Fitting a nanobody to a charged face of adenylyl-sulfate kinase

The site on this target, a bacterial adenylyl-sulfate kinase, poses a mixed chemical problem. A helix rich in lysine and arginine runs beside a short strand, with nonpolar side chains between them. A binder that covers such a surface displaces water, which is favorable over the nonpolar groups but costly for any charged or polar group left without a partner.

The target sequence is: MPNYFLASPKGWAVWFTGLPGSGKSKISKLVYDMLADEGITCKRIELDAIRKKYVNKPEYTDNERDFVYKKLVDLAAENVQNGINIIIDATAHKRLYRDNARKKIRRFVEVMIKCPISVCIERESKRNNGHIVSQMYLRALERKQKGSKFEDLGKVIGVDIPYEENPVAEIIIDNSKNTAQKNALAVKKALFRVCRNTAP

The starting nanobody sequence is: QVQLVESGGGMVQPGGSLRLSCAASGFTFSDYDMSWVRRAPGKGPEWVSSIGDSGNIKLYADSVKGRFTISRDNAKNTLYLQMNSLKPEDTALYYCAKDNYDLFIETYDWGQGTQVTVSS

Here is the predicted structure of the unmutated complex.
């Protein structure tokens, strides 16, 4: 059966959101690969790549973050308007960032990757490249609980700054269970089902 | 051999709540995605909600998002739908459905349904 949302000549955008360490990027990459295996091409956009392109000296202020997310949304919308499928991989802790994309992009799906911070810490502590993320959370929690000071540790999303969930996101998955492959497959299946019920 | 038995329907006033249950047998419940589908008077079937086989992914139709919560208990072979803030347009026969996705044909095995009536 053809999937009009995912295989349409008009572009679509799917935003993978979740806390740092939630497995958001791994899930989005696996979904990208699974879609490519089915002949559905898309372009992945990551927040850090946008920041590098448009910000010469990143200071990670709220104003800079607002600017970077506006650029990300504008780029995604432009590509979708030109028939290019977009996967967005970005935490976007403010729901407004994701809602702005929903308003601007007609064929838009939000995928929220949920994972408790304790599970995020455990998983990242076991990865070759994940110790920075696990230490970020551990230090932020210690600072919050005990008043400890860490010179180069800014505010941490999920500890110091709330992550604003969207309880009506099209797809919400608990990534504290199952393998990444199983969860990516579940998300891909959900994208097909959402397409049937929201397609033109 | 697939058997799906819905329960928990009834009459409620607008703004009320109901919890639907579906007892499943005749298949390995934990291997299948499950859905709720409803049929309003004089209308065709309308998909309401789906849940992944392990319960960790949930989907909702726009008309019920924020008001309905799907869940499952794989140890008890039971599917649930918590319905809050009910509206007259939620009046329908609600079916529990087993998703047979592996055949590339969107066929469901259904129960007999449970009636939900929302009226003042």
């Amino acid at each position: 059966m053809p999937n009009y949302f995912l295989a349409s000549p008009k572009g679509w955008a799917v935003w993978f959101t979740g806390l740092p360490g939630s497995g958001k990027s791994k899930i989005s990459k696996l979904v990208y690969d699974m879609l490519a295996d089915e002949g559905i091409t898309c372009k992945r956009i990551e927040l850090d790549a946008i920041r590098k392109k448009y910000v010469n000296k990143p200071e990670y202020t709220d104003n800079e973050r607002d600017f970077v997310y506006k650029k990300l949304v504008d780029l995604a919308a432009e590509n979708v308007q030109n028939g290019i499928n977009i996967i967005i991989d970005a935490t976007a802790h403010k729901r407004l960032y994701r809602d702005n994309a929903r308003k601007k992009i007609r064929r838009f799906v939000e995928v929220m990757i949920k994972c408790p911070i304790s599970v995020c810490i455990e998983r990242e502590s076991k990865r070759n490249n994940g110790h920075i993320v696990s230490q970020m959370y551990l230090r932020a929690l210690e600072r919050k609980q005990k008043g400890s000071k860490f010179e180069d540790l800014g505010k941490v999303i999920g500890v110091d700054i709330p992550y604003e969930e969207n309880p009506v996101a099209e797809i919400i998955i608990d990534n504290s269970k199952n393998t990444a492959q199983k969860n990516a497959l579940a998300v891909k299946k959900a994208l097909f089902r959402v397409c049937r019920n929201t397609a033109p | 051999q697939v058997q799906l038995v819905e329960s928990g329907g009834g009459m409620v006033q607008p703004g009320g709540s109901l919890r639907l249950s579906c007892a499943a047998s005749g298949f390995t419940f934990s291997d299948y995605d499950m859905s709720w589908v409803r049929r309003a008077p004089g209308k065709g079937p309308e998909w309401v909600s789906s849940i992944g086989d392990s319960g960790n992914i949930k989907l909702y139709a726009d008309s019920v998002k924020g008001r309905f919560t799907i869940s499952r208990d794989n140890a008890k072979n039971t599917l649930y739908l918590q319905m809050n803030s009910l509206k007259p347009e939620d009046t329908a026969l609600y079916y529990c459905a087993k998703d047979n996705y592996d055949l590339f044909i969107e066929t469901y095995d259904w129960g007999q349904g449970t009636q939900v009536t929302v009226s003042s």

All structures and outcomes here are computed predictions that no experiment has checked. Numbering runs sequentially along each chain and follows no antibody scheme. Each candidate is made from the best design so far and compared with it, and every change is in the binder, whose three recognition loops are CDR1, CDR2 and CDR3.

The first candidate is p.Asp53Arg+p.Ile57Ser, in CDR2. Asp53 forms a salt bridge with target Lys182, while Ile57 rests against target Ile171, Ile173, Ala186 and Val187. The pair is predicted to be harmful, and no reliable bound arrangement emerges. Arginine probably repels the lysine and serine probably leaves the nonpolar patch uncovered, but their effects cannot be separated.

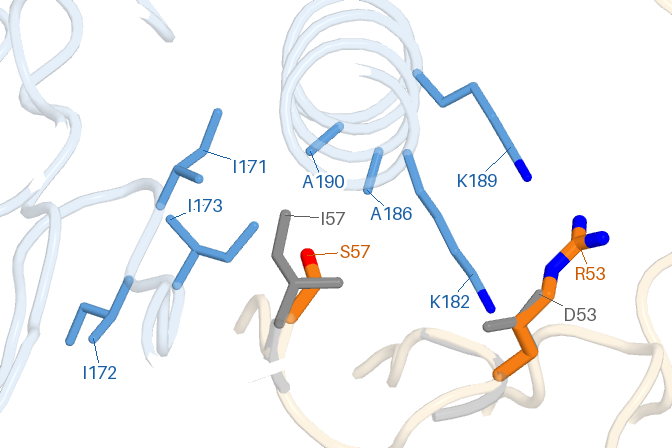
The changes p.Asp53Arg+p.Ile57Ser are overlaid on the earlier pose near target Lys182, Ile171 and Ile173, with old side chains gray, new ones orange and target residues blue. Each close-up shows one of several predicted models, with close polar atoms joined by dashes; the description keeps to bonds found in a majority of the models.

Also in CDR2, p.Ser54Asn replaces a serine that hydrogen bonds to Asn178 in a target loop. This is predicted to be harmful, and the binder's placement becomes uncertain. Asparagine can make hydrogen bonds too, but its longer side chain may not suit the spacing.

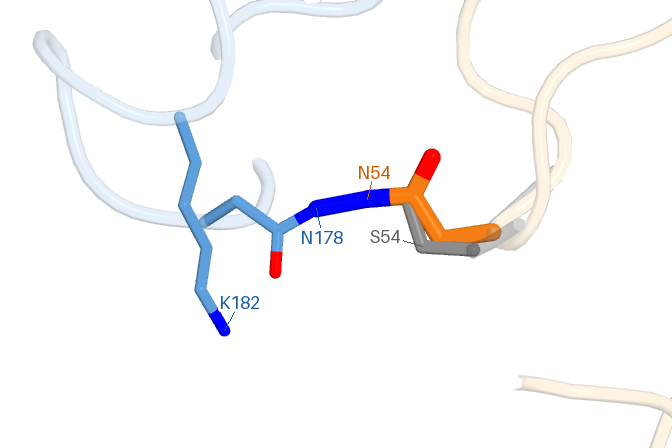
The change p.Ser54Asn is shown beside target Asn178 and Lys182.

The change p.Asn56Tyr alters a CDR2 residue that touches target Ile173 and hydrogen bonds to target Asn183 and the backbone of Asp174, partly through its own backbone. The prediction is that it is harmful, with no dependable new contacts to inspect. A bulky ring seems unlikely to reproduce the bonds of a compact amide.

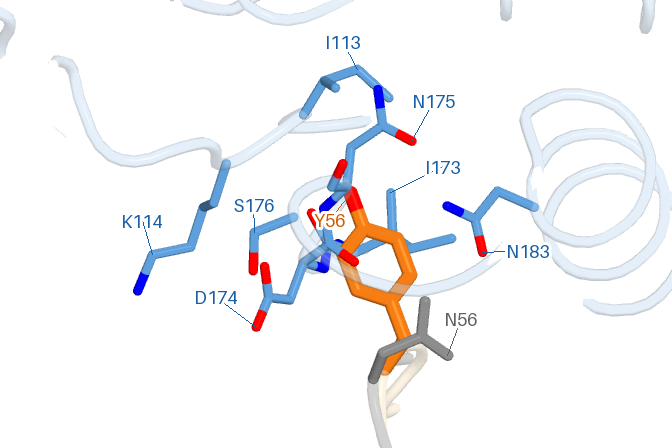
On the earlier pose, p.Asn56Tyr appears near target Ile173, Asp174 and Asn183.

With p.Ile57Phe, an aromatic ring replaces the isoleucine lying between the target's strand (Ile171, Ile173) and helix (Ala186, Val187). It is predicted to be harmful and yields no trustworthy complex. Both side chains are nonpolar, which suggests that this patch selects for shape as well.

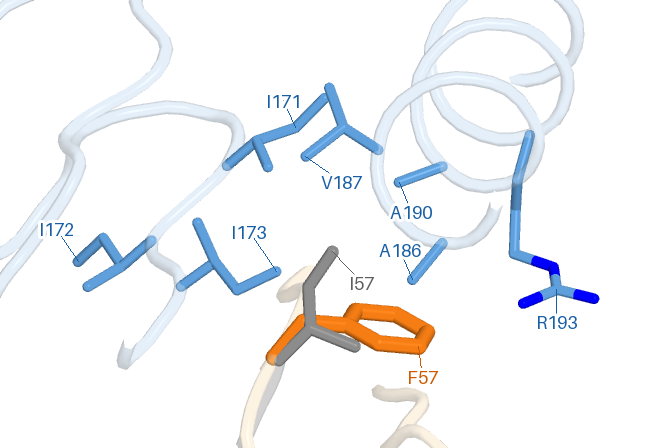
The change p.Ile57Phe is overlaid on the earlier pose among target Ile171, Ile173, Ala186 and Val187.

In CDR3, p.Glu106Lys reverses the charge of a residue that forms a salt bridge with target Arg196. The reversal is predicted to be harmful, leaving the binding geometry unresolved. The likely cause is that attraction to the basic helix turns into repulsion.

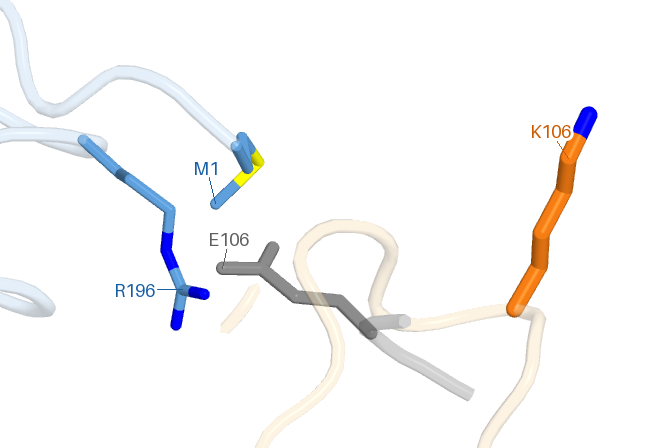
On the earlier pose, p.Glu106Lys is drawn with target Met1 and Arg196.

The candidate p.Ser50Glu puts an acid in CDR2 where serine only grazes target Arg193. It is predicted to be harmful, and the binder cannot be placed with confidence. An opposite charge nearby does not guarantee a salt bridge, and glutamate may simply lack room here.

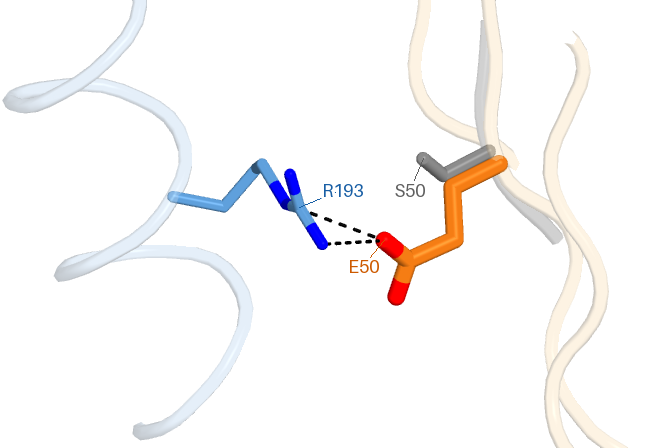
The change p.Ser50Glu is shown next to target Arg193.

Next, p.Asn56Gly+p.Glu106Phe removes both the amide that contacts target Ile173, Asp174 and Asn183 and the acid paired with target Arg196. Together the changes are predicted to be harmful, with no clear bound position. Lost polar bonds or a more flexible CDR2 could be responsible.

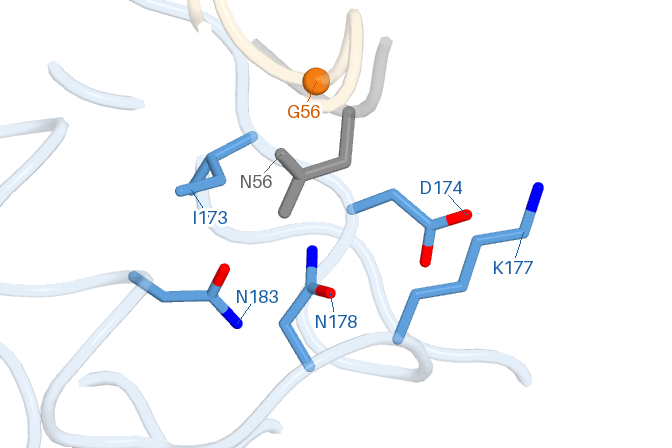
The p.Asn56Gly part of the pair appears with target Ile173, Asp174 and Asn183.

The change p.Leu103His falls on a CDR3 residue with no consistent target contact. It is predicted to be helpful and is carried forward. His103 has no lasting contact either, but binder Phe104 now lies against target Glu38 and Phe192, and binder Glu106 gains a salt bridge with target Arg193. Binder Asn56 stops touching target Ile173. The benefit may come from a shift in the loop, since the histidine's own contacts do not explain it.

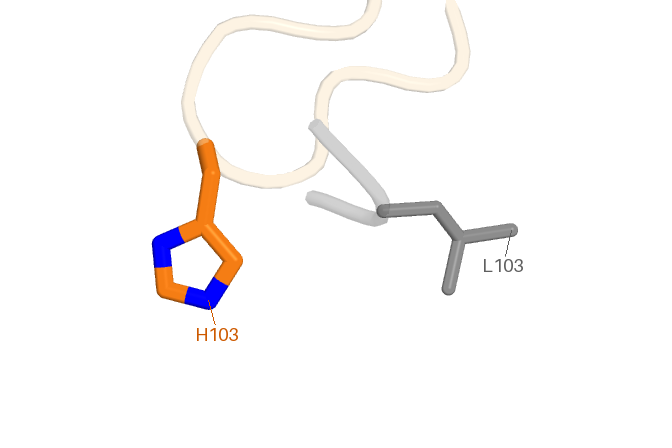
For p.Leu103His, the old binder is laid onto the new pose, with no target residue near enough to draw.

On this new background, p.Asp53Arg+p.Tyr101Ser alters the acid paired with target Lys182 and a CDR3 ring that leans on target Lys189. The combination is predicted to be very harmful and gives no credible complex. Repulsion between binder Arg53 and target Lys182 is plausible, although neither change is tested alone.

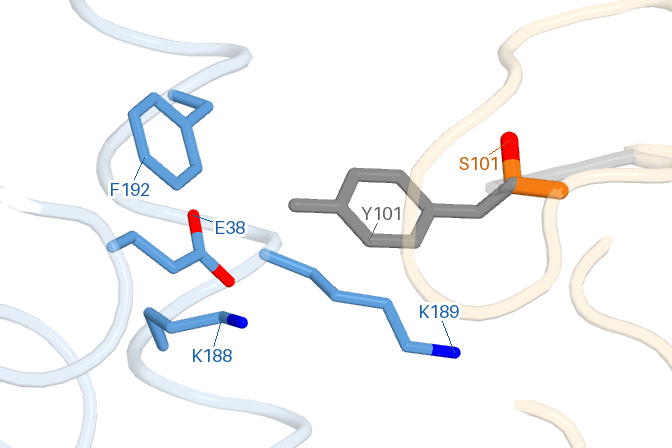
The p.Tyr101Ser change is overlaid on the earlier pose near target Lys189 and Phe192.

The candidate p.Asn56Trp brings the largest side chain to the position that bonds with target Asp174 and Asn183. It is predicted to be very harmful, and its contacts cannot be assigned reliably. Like tyrosine, tryptophan probably crowds the site while giving up the amide's bonds.

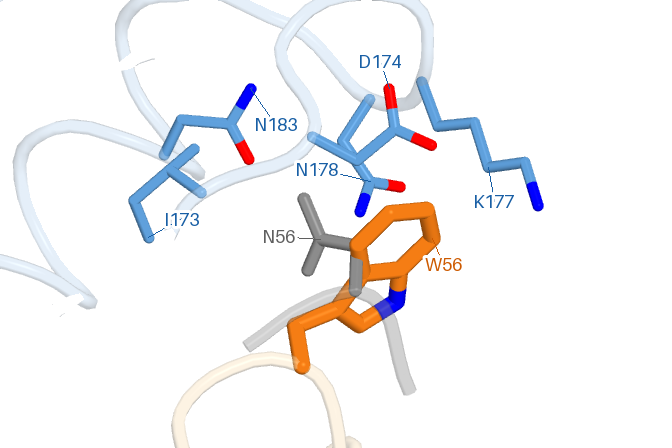
The change p.Asn56Trp is drawn with target Asp174, Asn178 and Asn183.

With p.Asn56Ala, the same partner of target Asp174 and Asn183 shrinks to a methyl group. This too is predicted to be very harmful, with no well-defined placement. Bulk cannot explain the result for alanine, so the amide's hydrogen bonds probably matter in themselves.

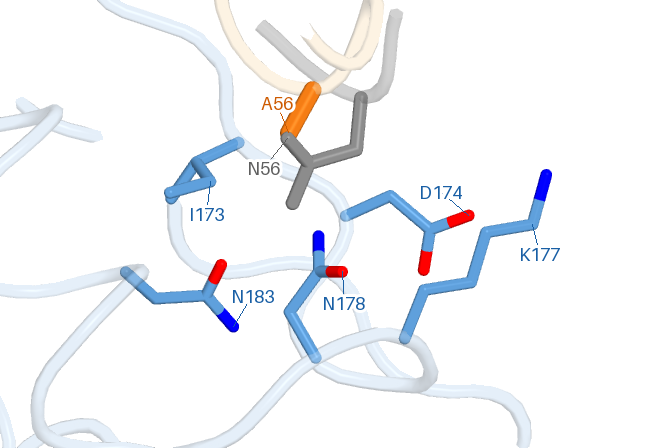
The change p.Asn56Ala is shown near target Asp174, Asn178 and Asn183.

The change p.Ile57Asn swaps the isoleucine on target Ile171, Ile173, Ala186 and Val187 for a polar residue of similar size. The predicted effect is very harmful, and the complex is left uncertain. An amide buried among these side chains would likely shed water without finding new hydrogen bond partners.

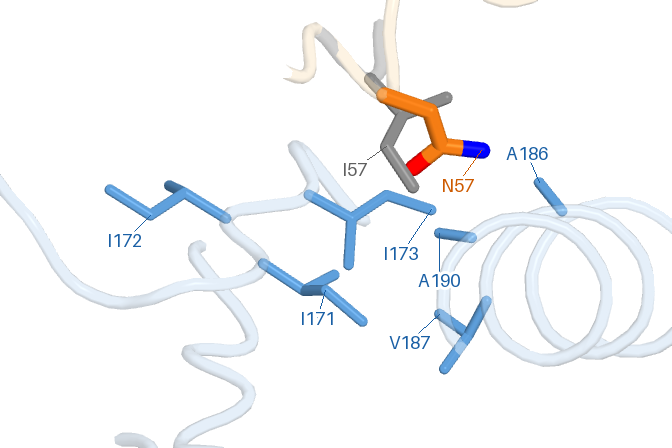
On the earlier pose, p.Ile57Asn sits among target Ile171, Ile173, Ala186 and Val187.

In p.Ile57Thr+p.Tyr101Pro, the isoleucine on that patch changes along with the tyrosine against target Lys189. The pair is predicted to be very harmful, and no convincing arrangement is found. Threonine keeps the branching but offers less nonpolar surface, and proline may distort CDR3. Either could contribute.

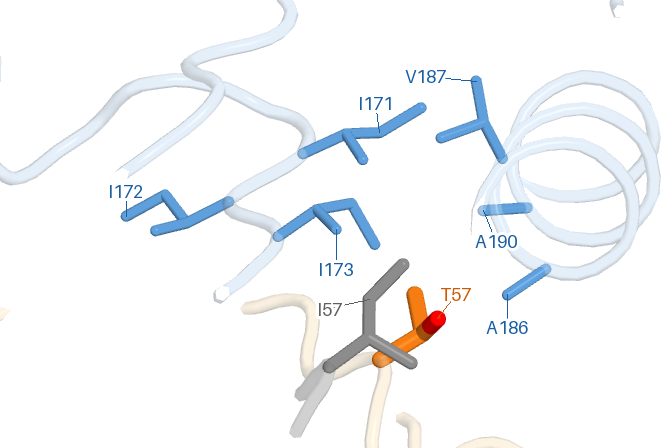
The p.Ile57Thr part of the pair appears with target Ile171, Ile173, Ala186 and Val187.

The candidate p.Leu59Tyr replaces a CDR2 leucine that touches target Ile171, Ala190 and Arg193. It is predicted to be very helpful and becomes the best design so far. Tyr59 keeps those partners and also reaches target Val194, as does the binder's framework residue Trp47. New hydrogen bonds join binder Ser35 to target Arg193 and binder Asn56 to target Asn178. Meanwhile, binder Ser50 loses its packing against target Arg193, and binder Phe104 leaves target Glu38 and Phe192. The longer, flat ring probably covers the surface between strand and helix more fully.

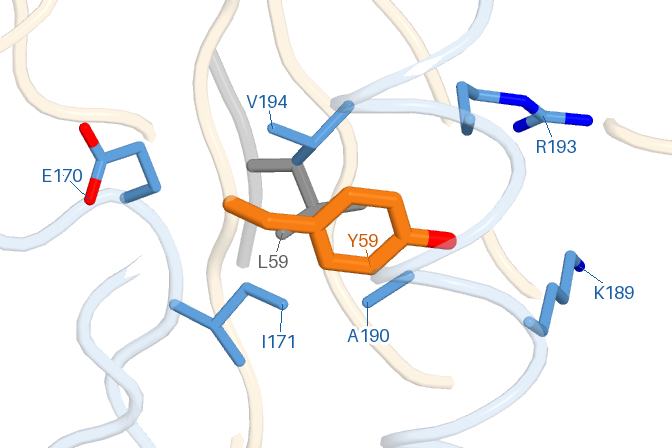
The change p.Leu59Tyr is shown with target Ile171, Ala190, Arg193 and Val194.

Within CDR3, p.Tyr101Ser+p.Phe104Val replaces the tyrosine resting on target Lys189 and a phenylalanine that now has no regular partner. The pair is predicted to be helpful, and both changes are kept. Ser101 hydrogen bonds to target Arg193 and makes a backbone hydrogen bond with target Lys189, while Val104 bonds backbone to backbone with target Met1. Binder His103 now nestles against target Glu38 and Phe192 and hydrogen bonds to the glutamate, although binder Ser35 loses its bond to target Arg193. Smaller side chains may let the loop settle closer, but the credit belongs to the pair.

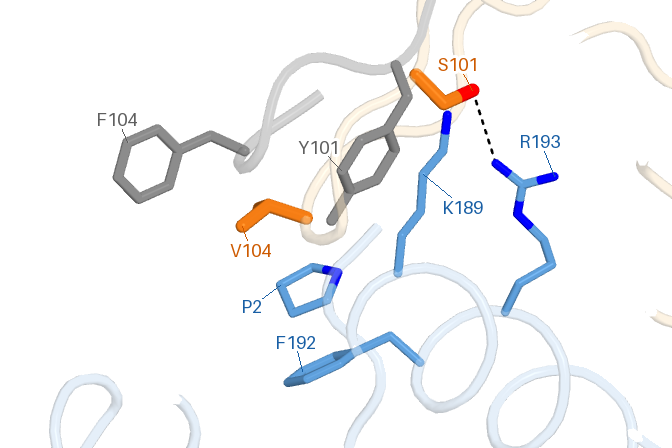
The changes p.Tyr101Ser+p.Phe104Val are drawn with target Pro2, Lys189, Phe192 and Arg193.

The candidate p.Asn56Asp+p.Glu106Lys alters charge in two loops. At this stage Asn56 bonds to target Asp174, Asn178 and Asn183, and Glu106 lies against target Arg193 and Arg196, forming salt bridges with both. The changes are predicted to be very harmful, with no reliable structure for the complex. Aspartate lacks the amide's hydrogen bond donor and lysine faces like charges, so both are plausible causes.

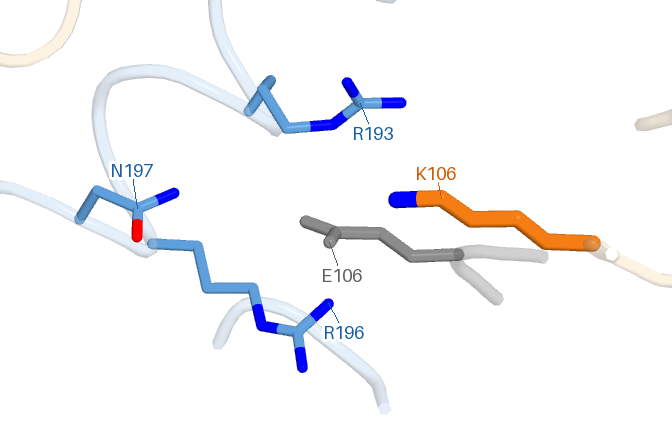
The p.Glu106Lys change is overlaid on the earlier pose beside target Arg193, Arg196 and Asn197.

With p.Ser35Thr+p.Glu106Arg, a CDR1 serine that only brushes target Arg193 changes together with the acid bridging target Arg193 and Arg196. This is predicted to be very harmful, and the binder's position is again in doubt. Repulsion among the arginines would fit the lysine results, though threonine's added bulk may also play a part.

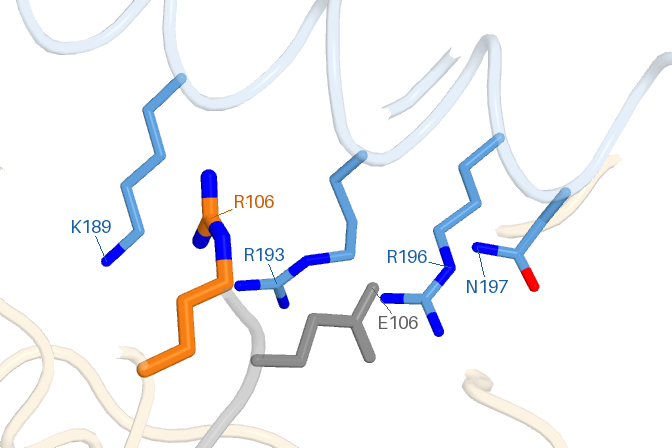
On the earlier pose, p.Glu106Arg appears near target Lys189, Arg193 and Arg196.

The change p.Glu106Leu replaces that same acidic partner of target Arg193 and Arg196 with a neutral side chain. It is predicted to be harmful. Leucine still lies against both arginines, but the salt bridges vanish, as does the backbone hydrogen bond between binder Ser101 and target Lys189. Because the packing survives, the negative charge itself appears to be valuable.

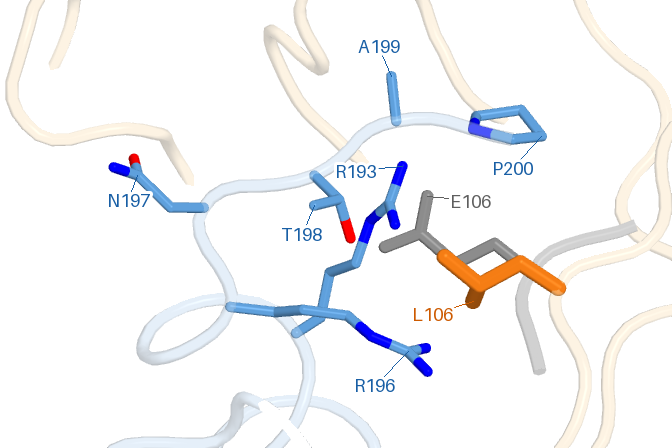
The change p.Glu106Leu is shown with target Arg193, Arg196 and Asn197.

The best design overall carries p.Leu59Tyr+p.Tyr101Ser+p.Leu103His+p.Phe104Val. Together these changes are predicted to be very helpful relative to the start, and the interface is modelled with confidence.

Its sequence is: QVQLVESGGGMVQPGGSLRLSCAASGFTFSDYDMSWVRRAPGKGPEWVSSIGDSGNIKYYADSVKGRFTISRDNAKNTLYLQMNSLKPEDTALYYCAKDNSDHVIETYDWGQGTQVTVSS

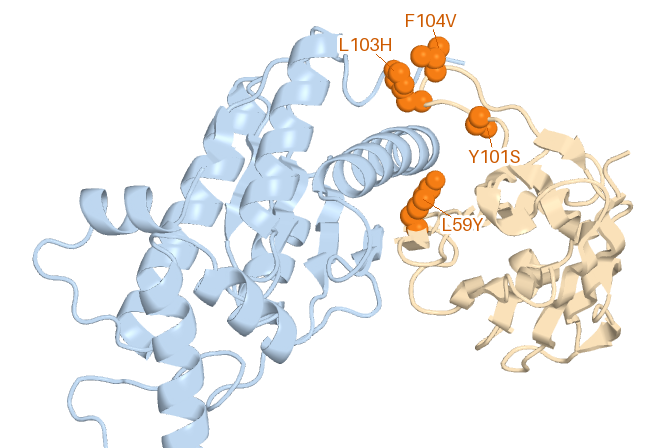
The whole complex shows the target in pale blue and the binder in pale orange, with side chains that differ from the start as orange spheres.

The predictions favor a binder whose CDR2 fits closely between the target's strand and helix. Binder position 57 suits a branched, nonpolar isoleucine, while position 59 benefits from a tyrosine that reaches target Val194. Binder position 56 favors asparagine, whose amide can both donate and accept hydrogen bonds, and position 54 favors the small serine. Backbone bonds from binder Lys58 and Tyr60 to target Ile172 and Glu170 extend this contact along the strand.

Along the basic helix, the predictions favor acids, with binder Asp53 facing target Lys182, binder Asp33 and Asp99 facing target Lys189, and binder Glu106 facing target Arg193 and Arg196. Of these, only Glu106 is tested by itself. In CDR3 they also favor His103, which ends up against target Glu38 and Phe192, and the smaller Ser101 and Val104 as a pair. They argue against positive charges opposite the helix, a nonpolar residue at binder position 106, a glutamate at 50, any tested replacement for the amide at 56, and polar or aromatic side chains at 57.